Client: My target is the uncharacterized protein Rv2468c from Mycobacterium tuberculosis, and I have a 67-residue minibinder.

Target sequence: MTHRSSRLEVGPVARGDVATIEHAELPPGWVLTTSGRISGVTEPGELSVHYPFPIADLVALDDALTYSSRACQVRFAIYLGDLGRDTAARAREILGKVPTPDNAVLLAVSPNQCAIEVVYGSQVRGRGAESAAPLGVAAASSAFEQGELVDGLISAIRVLSAGIAPG

Starting design: MKEFSEEDWEEALEIFLEFLEEQKKKNNDDVSPIIVEVFEGEDGGLYVLIFERDKNDEPKEYIFRIR

In silico complex, binder last:
């Protein structure tokens, strides 16, 4: 990820001044996501930008996903959001709409519902996913009990990756 | 108070998946990971965030408001 500046564009790098701005307000059209990213809101299909306040955990999550996907030759997908009343059914529905769903593993998490679902496509079945999925859920659950959302996601991905054989 | 109905969440999911279909046409990497968040912002809006890598292995983020 390339950044136009390693510091705030306008504000000073001193934590006191910048922290006040960061806590109280974001620039118009900017939002803080559940995963802790600060991003510019755009029209659907338009590229957003990362600002100089990336959460270090985001980088670690992206690295873990990228490494694991390539090591297993499986598309890992993460969904964060409401999963409705039947969380397992919703997770399977979401998986069906991920690109290459037969060769994908979805980790679907709803923090508000305390729900964790791991679902996977038919091409992943028989490569260890059956055994790896509950272990991944357990890893995520353990971290979420400690209030660690991103660490839980990373742990689950790594456990899943370790248990799934490449092609 | 600013809770979204199941139909609001269904619409967000539908929009996210239309976006993925279009990105699939642009990128044919079968194993690139995707992160999706559907969430309520502090302003009460319903947002979709999509994080993926492009063909040059560069991370890309898309975030837009549904409601």
């Amino acid at each position: 990820m390339t950044h136009r500046s390693s510091r705030l564009e306008v504000g000073p790098v001193a934590r006191g001044d910048v922290a006040t701005i960061e806590h109280a307000e974001l620039p118009p059209g900017w939002v803080l996501t559940t995963s802790g990213r600060i991003s510019g809101v755009t029209e659907p299909g338009e590229l957003s930008v990362h600002y100089p306040f990336p959460i270090a955990d985001l980088v670690a999550l992206d690295d873990a996903l990228t490494y694991s996907s390539r090591a297993c030759q499986v598309r890992f997908a993460i969904y964060l959001g409401d999963l409705g009343r039947d969380t397992a059914a919703r997770a399977r529905e979401i998986l069906g709409k991920v690109p290459t769903p037969d060769n994908a593993v979805l980790l679907a998490v709803s923090p508000n519902q305390c729900a964790i679902e791991v679902v996977y496509g038919s091409q992943v079945r028989g490569r260890g996913a059956e055994s790896a999925a509950p272990l991944g859920v357990a890893a995520a659950s353990s971290a979420f009990e400690q209030g660690e959302l991103v660490d839980g996601l990373i742990s689950a991905i790594r456990v899943l990756s370790a248990g799934i054989a490449p092609g | 108070m600013k809770e979204f109905s199941e139909e609001d969440w269904e619409e967000a999911l539908e929009i996210f998946l239309e976006f993925l279909e279009e990105q699939k046409k642009k990128n044919n990497d079968d194993v690139s990971p995707i992160i999706v968040e559907v969430f309520e912002g502090e302003d009460g809006g319903l947002y979709v965030l999509i994080f993926e890598r492009d063909k040059n292995d560069e991370p890309k983020e898309y975030i837009f408001r549904i409601r």

How does it sit?

Consultant: The binder's first strand pairs with a target strand, with backbone hydrogen bonds from binder Ile34, Val36 and Val38 to target Phe76, Ile78 and Leu80. Its helix lies along target Ile94, Lys97 and Pro99, and its second strand reaches target Asp62. All structures and outcomes here come from computation, not from experiment.

Client: Binder Lys60, in the third strand, rests against target Leu47. Does p.Lys60Val strengthen binding?

Consultant: No, predicted binding stays about the same. The binder shifts, and the valine meets target Ile21 instead. Contacts gained and lost may cancel, so the starting design remains the running best.

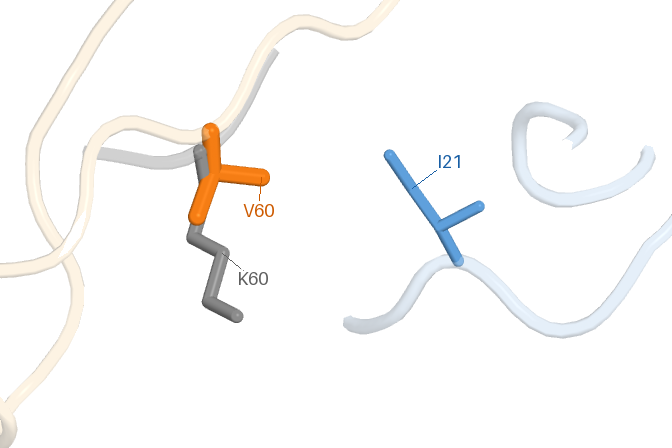
The p.Lys60Val site with target Ile21, the old binder laid onto the new pose, showing the old side chain gray, the new one orange and target residues blue. Only one of the repeated predictions is pictured each time, with dashes for its possible hydrogen bonds; the description keeps to bonds found in a majority of the models.

Client: Binder Glu40, in the first strand, has no lasting target contact. True or false: relative to the running best, p.Glu40Met would favor binding.

Consultant: False; binding is predicted to be unaffected. Although the pose moves, methionine finds no partner either, which probably explains the result. Glu40 stays.

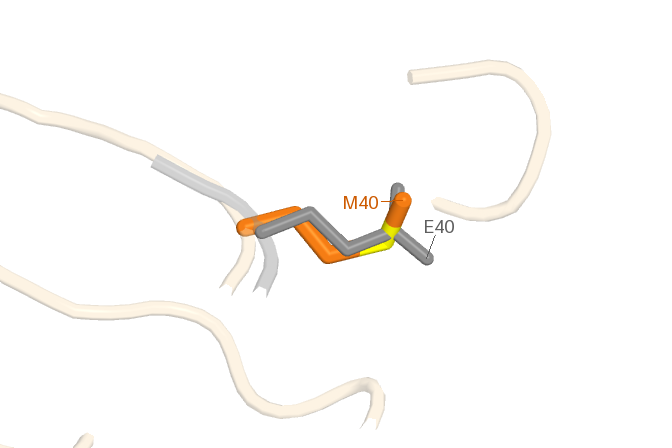
The p.Glu40Met site, with the old binder overlaid on the new pose and no target residue near enough to draw.

Client: Binder Glu37, in the same strand, hydrogen-bonds to target Thr34 and Ser35 and touches Leu80. What's the verdict on p.Glu37His?

Consultant: Favorable: predicted binding improves. In a shifted pose, histidine hydrogen-bonds to target Tyr51 and nestles among Tyr51, Pro52, Phe53 and Leu80. A ring with polar nitrogens plausibly suits this largely nonpolar patch better than a carboxylate. His37 is carried forward.

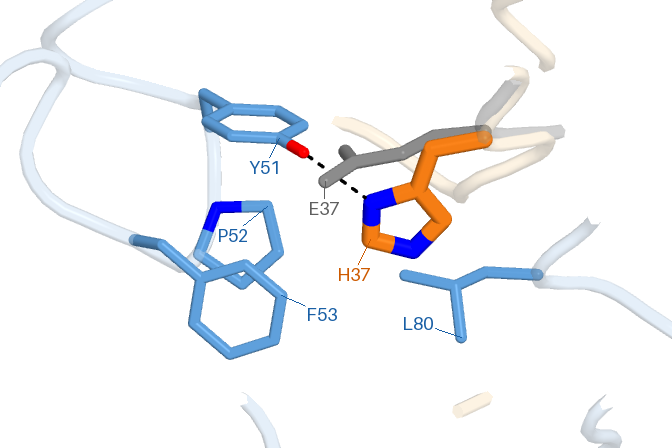
The p.Glu37His site with target Tyr51, Pro52, Phe53 and Leu80, the old binder overlaid on the new pose.

Client: Binder Phe51, in the second strand, lies against target Leu58, Val59 and Asp62. Should I prioritize p.Phe51Leu when choosing which binders to make?

Consultant: No particular reason; computed binding is essentially unchanged. Leucine still reaches target Leu58 and Asp62, suggesting that a smaller hydrophobic side chain can do the ring's job. The running best keeps Phe51.

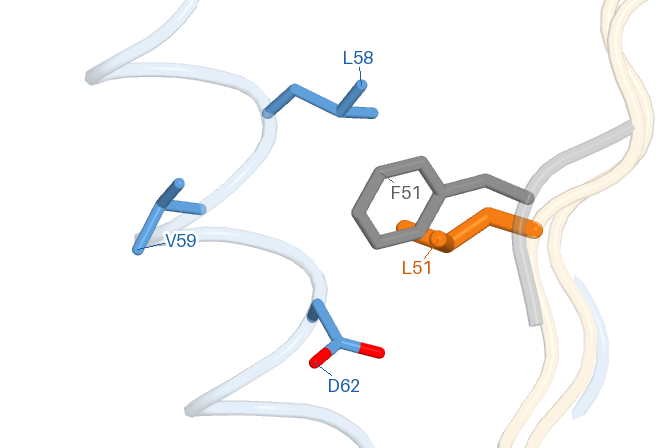
The p.Phe51Leu site with target Leu58, Val59 and Asp62.

Client: Binder His37 bonds to target Tyr51. In the third strand, binder Ile63 contacts target Thr42 and Leu47, and binder Arg67 sits near target Arg37. How does the p.His37Gln + p.Ile63Leu + p.Arg67Lys variant stack up against the running best?

Consultant: Behind it on predicted binding. Glutamine keeps target Pro52, Phe53 and Leu80 but loses Tyr51. Leucine meets target Val41 and Tyr51, while lysine has no stable partner. Losing the histidine's hydrogen bond may matter, but the three effects cannot be separated. None is kept.

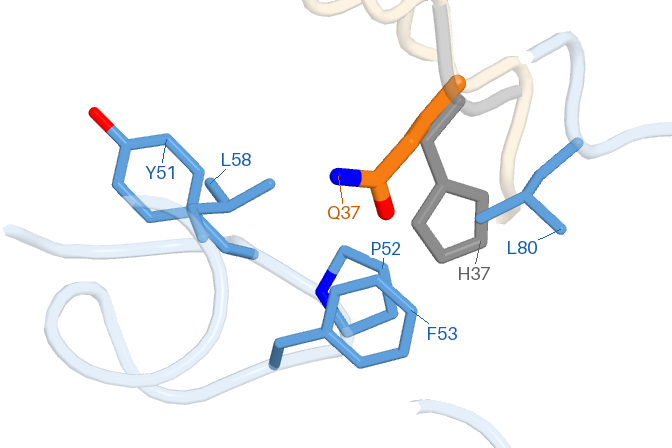
The p.His37Gln site with target Tyr51, Pro52, Phe53, Leu58 and Leu80.

Client: Binder Trp9, in the helix, covers target Tyr79, Gly81 and Asp82. Does p.Trp9Phe strengthen binding?

Consultant: No, modelled binding stays about the same. The smaller ring settles against target Arg90 and Ile94, and other helix contacts rearrange, apparently an even trade. Trp9 stays in the running best.

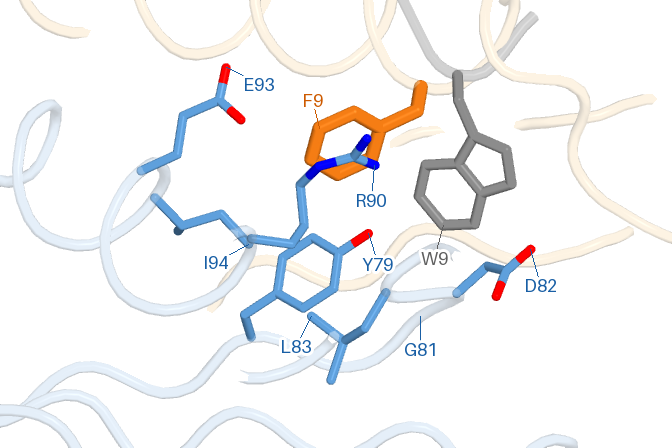
The p.Trp9Phe site with target residues including Tyr79, Asp82, Arg90 and Ile94.

Client: Binder Val36 pairs its backbone with target Ile78 and Leu80 and leans on Tyr79. True or false: relative to the running best, p.Val36Glu would favor binding.

Consultant: False; it is predicted to disfavor binding strongly. No reliable placement of the binder emerges, so new contacts cannot be described. A likely cause is the cost of burying a charge beside the paired strands, where it would give up its surrounding water. The replacement is dropped.

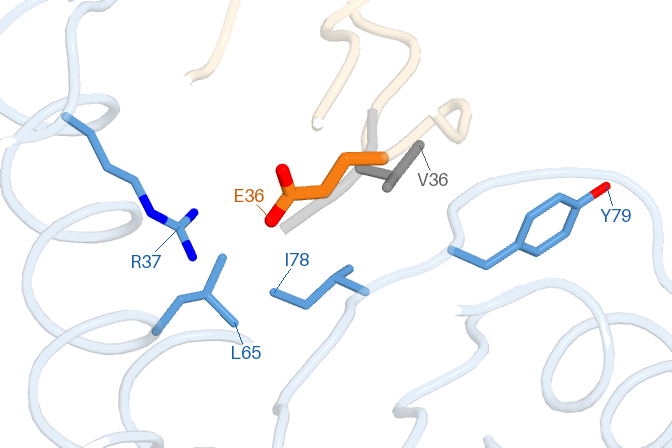
The p.Val36Glu site with target Arg37, Leu65, Ile78 and Tyr79.

Client: Binder Val38 also touches target Tyr79, and its backbone pairs with target Leu80. What's the verdict on p.Val38Tyr?

Consultant: Unfavorable, with weaker predicted binding. Tyrosine retains both interactions and the helix even gains some, so the contacts don't explain the decline. Val38 stays.

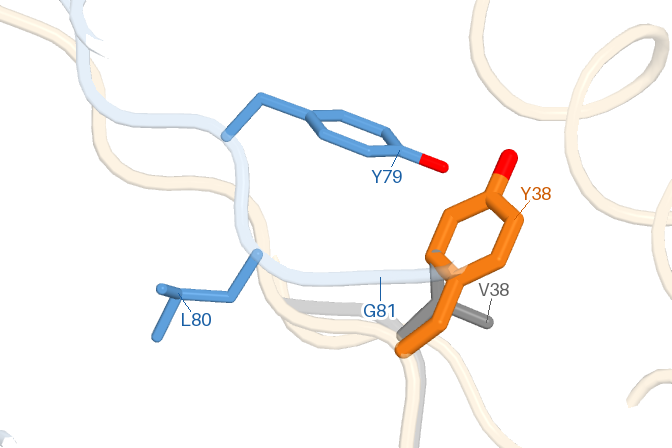
The p.Val38Tyr site with target Tyr79, Leu80 and Gly81.

Client: Back to binder Val36, whose side chain meets target Tyr79. Should I prioritize p.Val36Phe?

Consultant: Yes, prioritize it; predicted binding rises. Phenylalanine preserves the backbone pairing and the contact with target Tyr79, and extends to target Ile94. The uncharged ring probably helps by covering more nonpolar surface. Phe36 joins His37 in the running best.

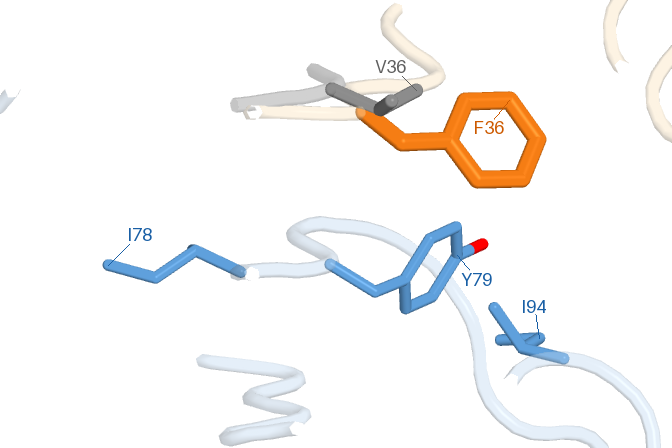
The p.Val36Phe site with target Ile78, Tyr79 and Ile94.

Client: Binder Arg53, in the second strand, forms salt bridges with target Asp62 and Asp63 and a hydrogen bond with Thr66, though it lies near target Arg70. How does the p.Arg53Asn variant stack up against the running best?

Consultant: Behind it in the predictions. The pose shifts, and asparagine only grazes target Val59, Asp62 and Asp63. Short and neutral, it presumably cannot replace arginine's attraction to that acidic pair. Arg53 stays.

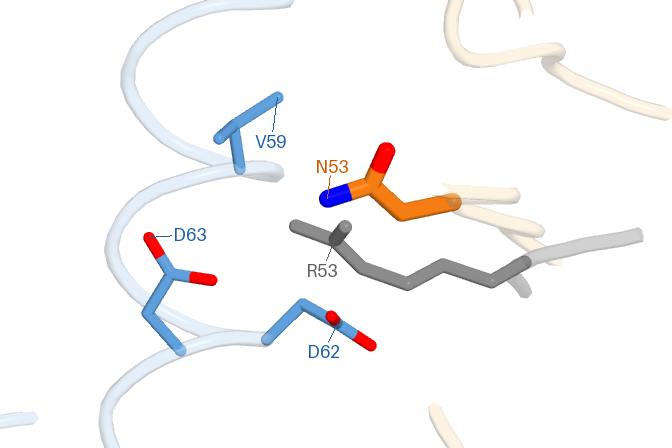
The p.Arg53Asn site with target Val59, Asp62 and Asp63, the old binder overlaid on the new pose.

Client: Binder Glu3, in a loop, brushes target Asp82 and Arg85. Binder His37 sits against the target's Tyr51 patch, and binder Pro59, in the third strand, skims target Asp62. Does p.Glu3Lys + p.His37Gln + p.Pro59Arg strengthen binding?

Consultant: No, binding is expected to weaken. With the binder repositioned, arginine bridges to target Asp62 and Asp63, but lysine holds no steady contact and glutamine keeps only target Leu80. Both variants containing p.His37Gln lose the bond to target Tyr51 and fall behind, which casts suspicion on that replacement without isolating it. The running best stands.

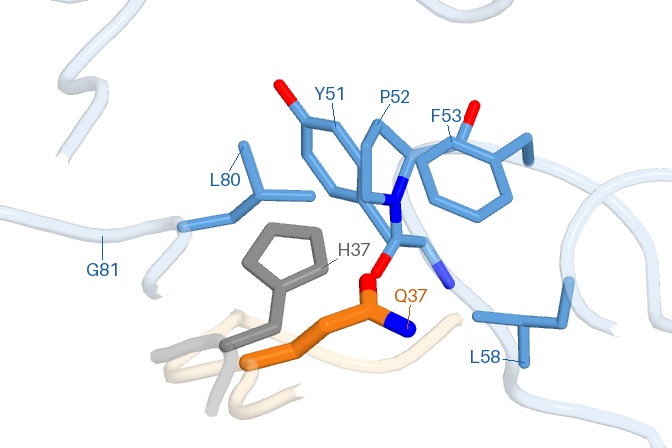
The p.His37Gln site with target residues including Tyr51, Pro52, Phe53 and Leu80.

Client: In the binder's loops, Phe4 touches target Gly81 and Asp82, and Asp43 just reaches target His50. Binder Trp9 now lies against target Tyr79, Arg90 and Ile94 and hydrogen-bonds to Glu93. True or false: p.Phe4Arg + p.Trp9Gln + p.Asp43Thr would favor binding over the running best.

Consultant: False; computed binding is about the same. Arginine has no settled contact, glutamine touches target Asp82, and threonine hydrogen-bonds to target Glu43. The pose changes, and new helix contacts around target Arg85 may offset the lost aromatic packing. None is carried forward.

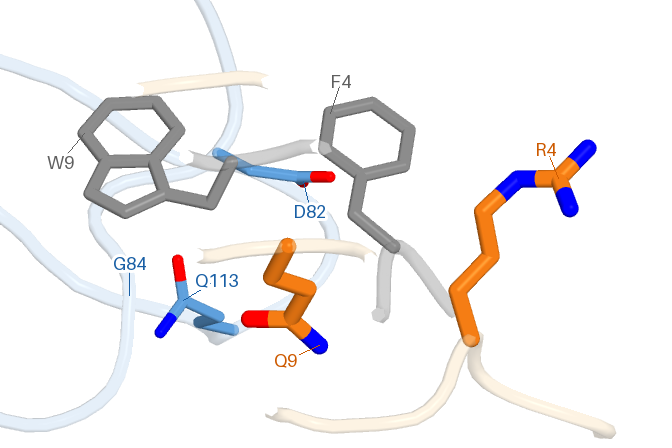
The p.Trp9Gln and p.Phe4Arg sites with target Asp82, Gly84 and Gln113, the old binder overlaid on the new pose.

Client: Binder Trp9 and Phe36 both contact target Tyr79 and Ile94, while binder Val31, in the loop before the first strand, touches target Ser69, Gln73 and Val74. What's the verdict on p.Trp9Leu + p.Val31Leu + p.Phe36Gly?

Consultant: Favorable: modelled binding improves, and all three are kept. Binder Leu9 touches target Asp82. Binder Leu31 makes a backbone hydrogen bond to target Ser69 and lies along Gln73, Val74 and Arg75. Binder Gly36 maintains the strand pairing without a side chain. As the pose shifts, binder Leu13 takes up target Tyr79, Arg90 and Ile94. Removing two bulky rings may let the helix settle onto that surface, but no single replacement can be credited.

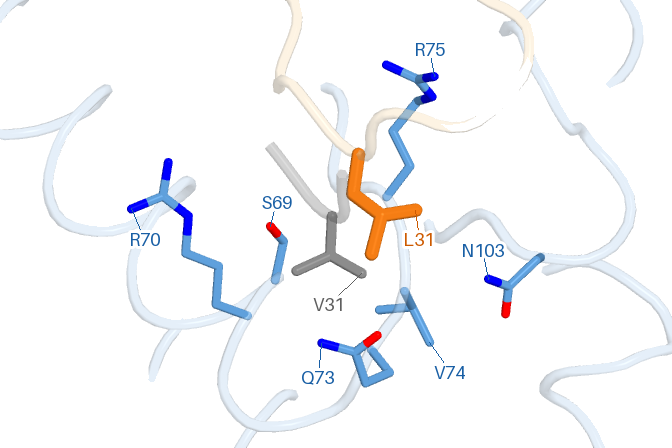
The p.Val31Leu site with target residues including Ser69, Gln73, Val74 and Arg75.

Client: Binder Ile34, in the first strand, pairs with target Ile78 and rests on Pro99. Should I prioritize p.Ile34Thr?

Consultant: No particular reason; predicted binding hardly changes. In an altered pose, threonine loses target Pro99 but pairs its backbone with Phe76 as well as Ile78. Both side chains are beta-branched and suit strands, which may explain the tolerance. Ile34 stays.

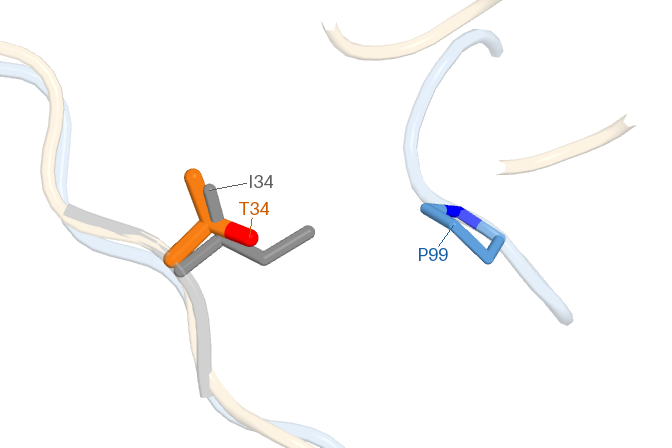
The p.Ile34Thr site with target Pro99.

Client: Which design comes out best overall?

Consultant: The one carrying p.Trp9Leu + p.Val31Leu + p.Val36Gly + p.Glu37His relative to the start. It is predicted to bind far better than the starting design, and its interface is modelled with confidence.

Final design: MKEFSEEDLEEALEIFLEFLEEQKKKNNDDLSPIIGHVFEGEDGGLYVLIFERDKNDEPKEYIFRIR

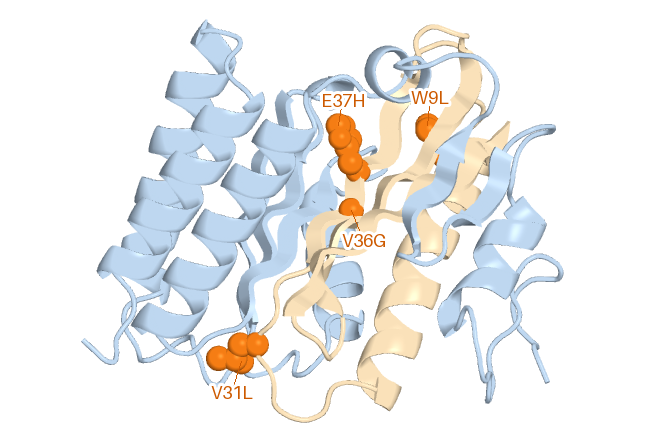
The whole final complex, with the target pale blue, the binder pale orange and side chains that differ from the start as orange spheres.

Client: So what does this target want from a binder?

Consultant: The predictions favor a strand, binder positions 34 to 38, whose backbone pairs with target Ile78 and Leu80. At binder position 37 they favor histidine, which both packs against and hydrogen-bonds to target Tyr51, and at 38, valine over tyrosine. Position 36 depends on its surroundings: phenylalanine improves on valine, yet glycine serves alongside binder Leu9 and Leu31. The common thread appears to be nonpolar cover for target Tyr79 and Ile94, whether from that strand or from binder Leu13 in the helix.

Around this core, the favored design has hydrophobic side chains at binder position 31, beside target Val74, and at 51, beside target Leu58, plus a long, positive one at 53 for target Asp62 and Asp63. Binder positions 9, 34, 40 and 60 tolerate the replacements tried. The predictions argue against glutamate at 36 above all, against a short neutral side chain at 53 and, less certainly, against glutamine in place of His37.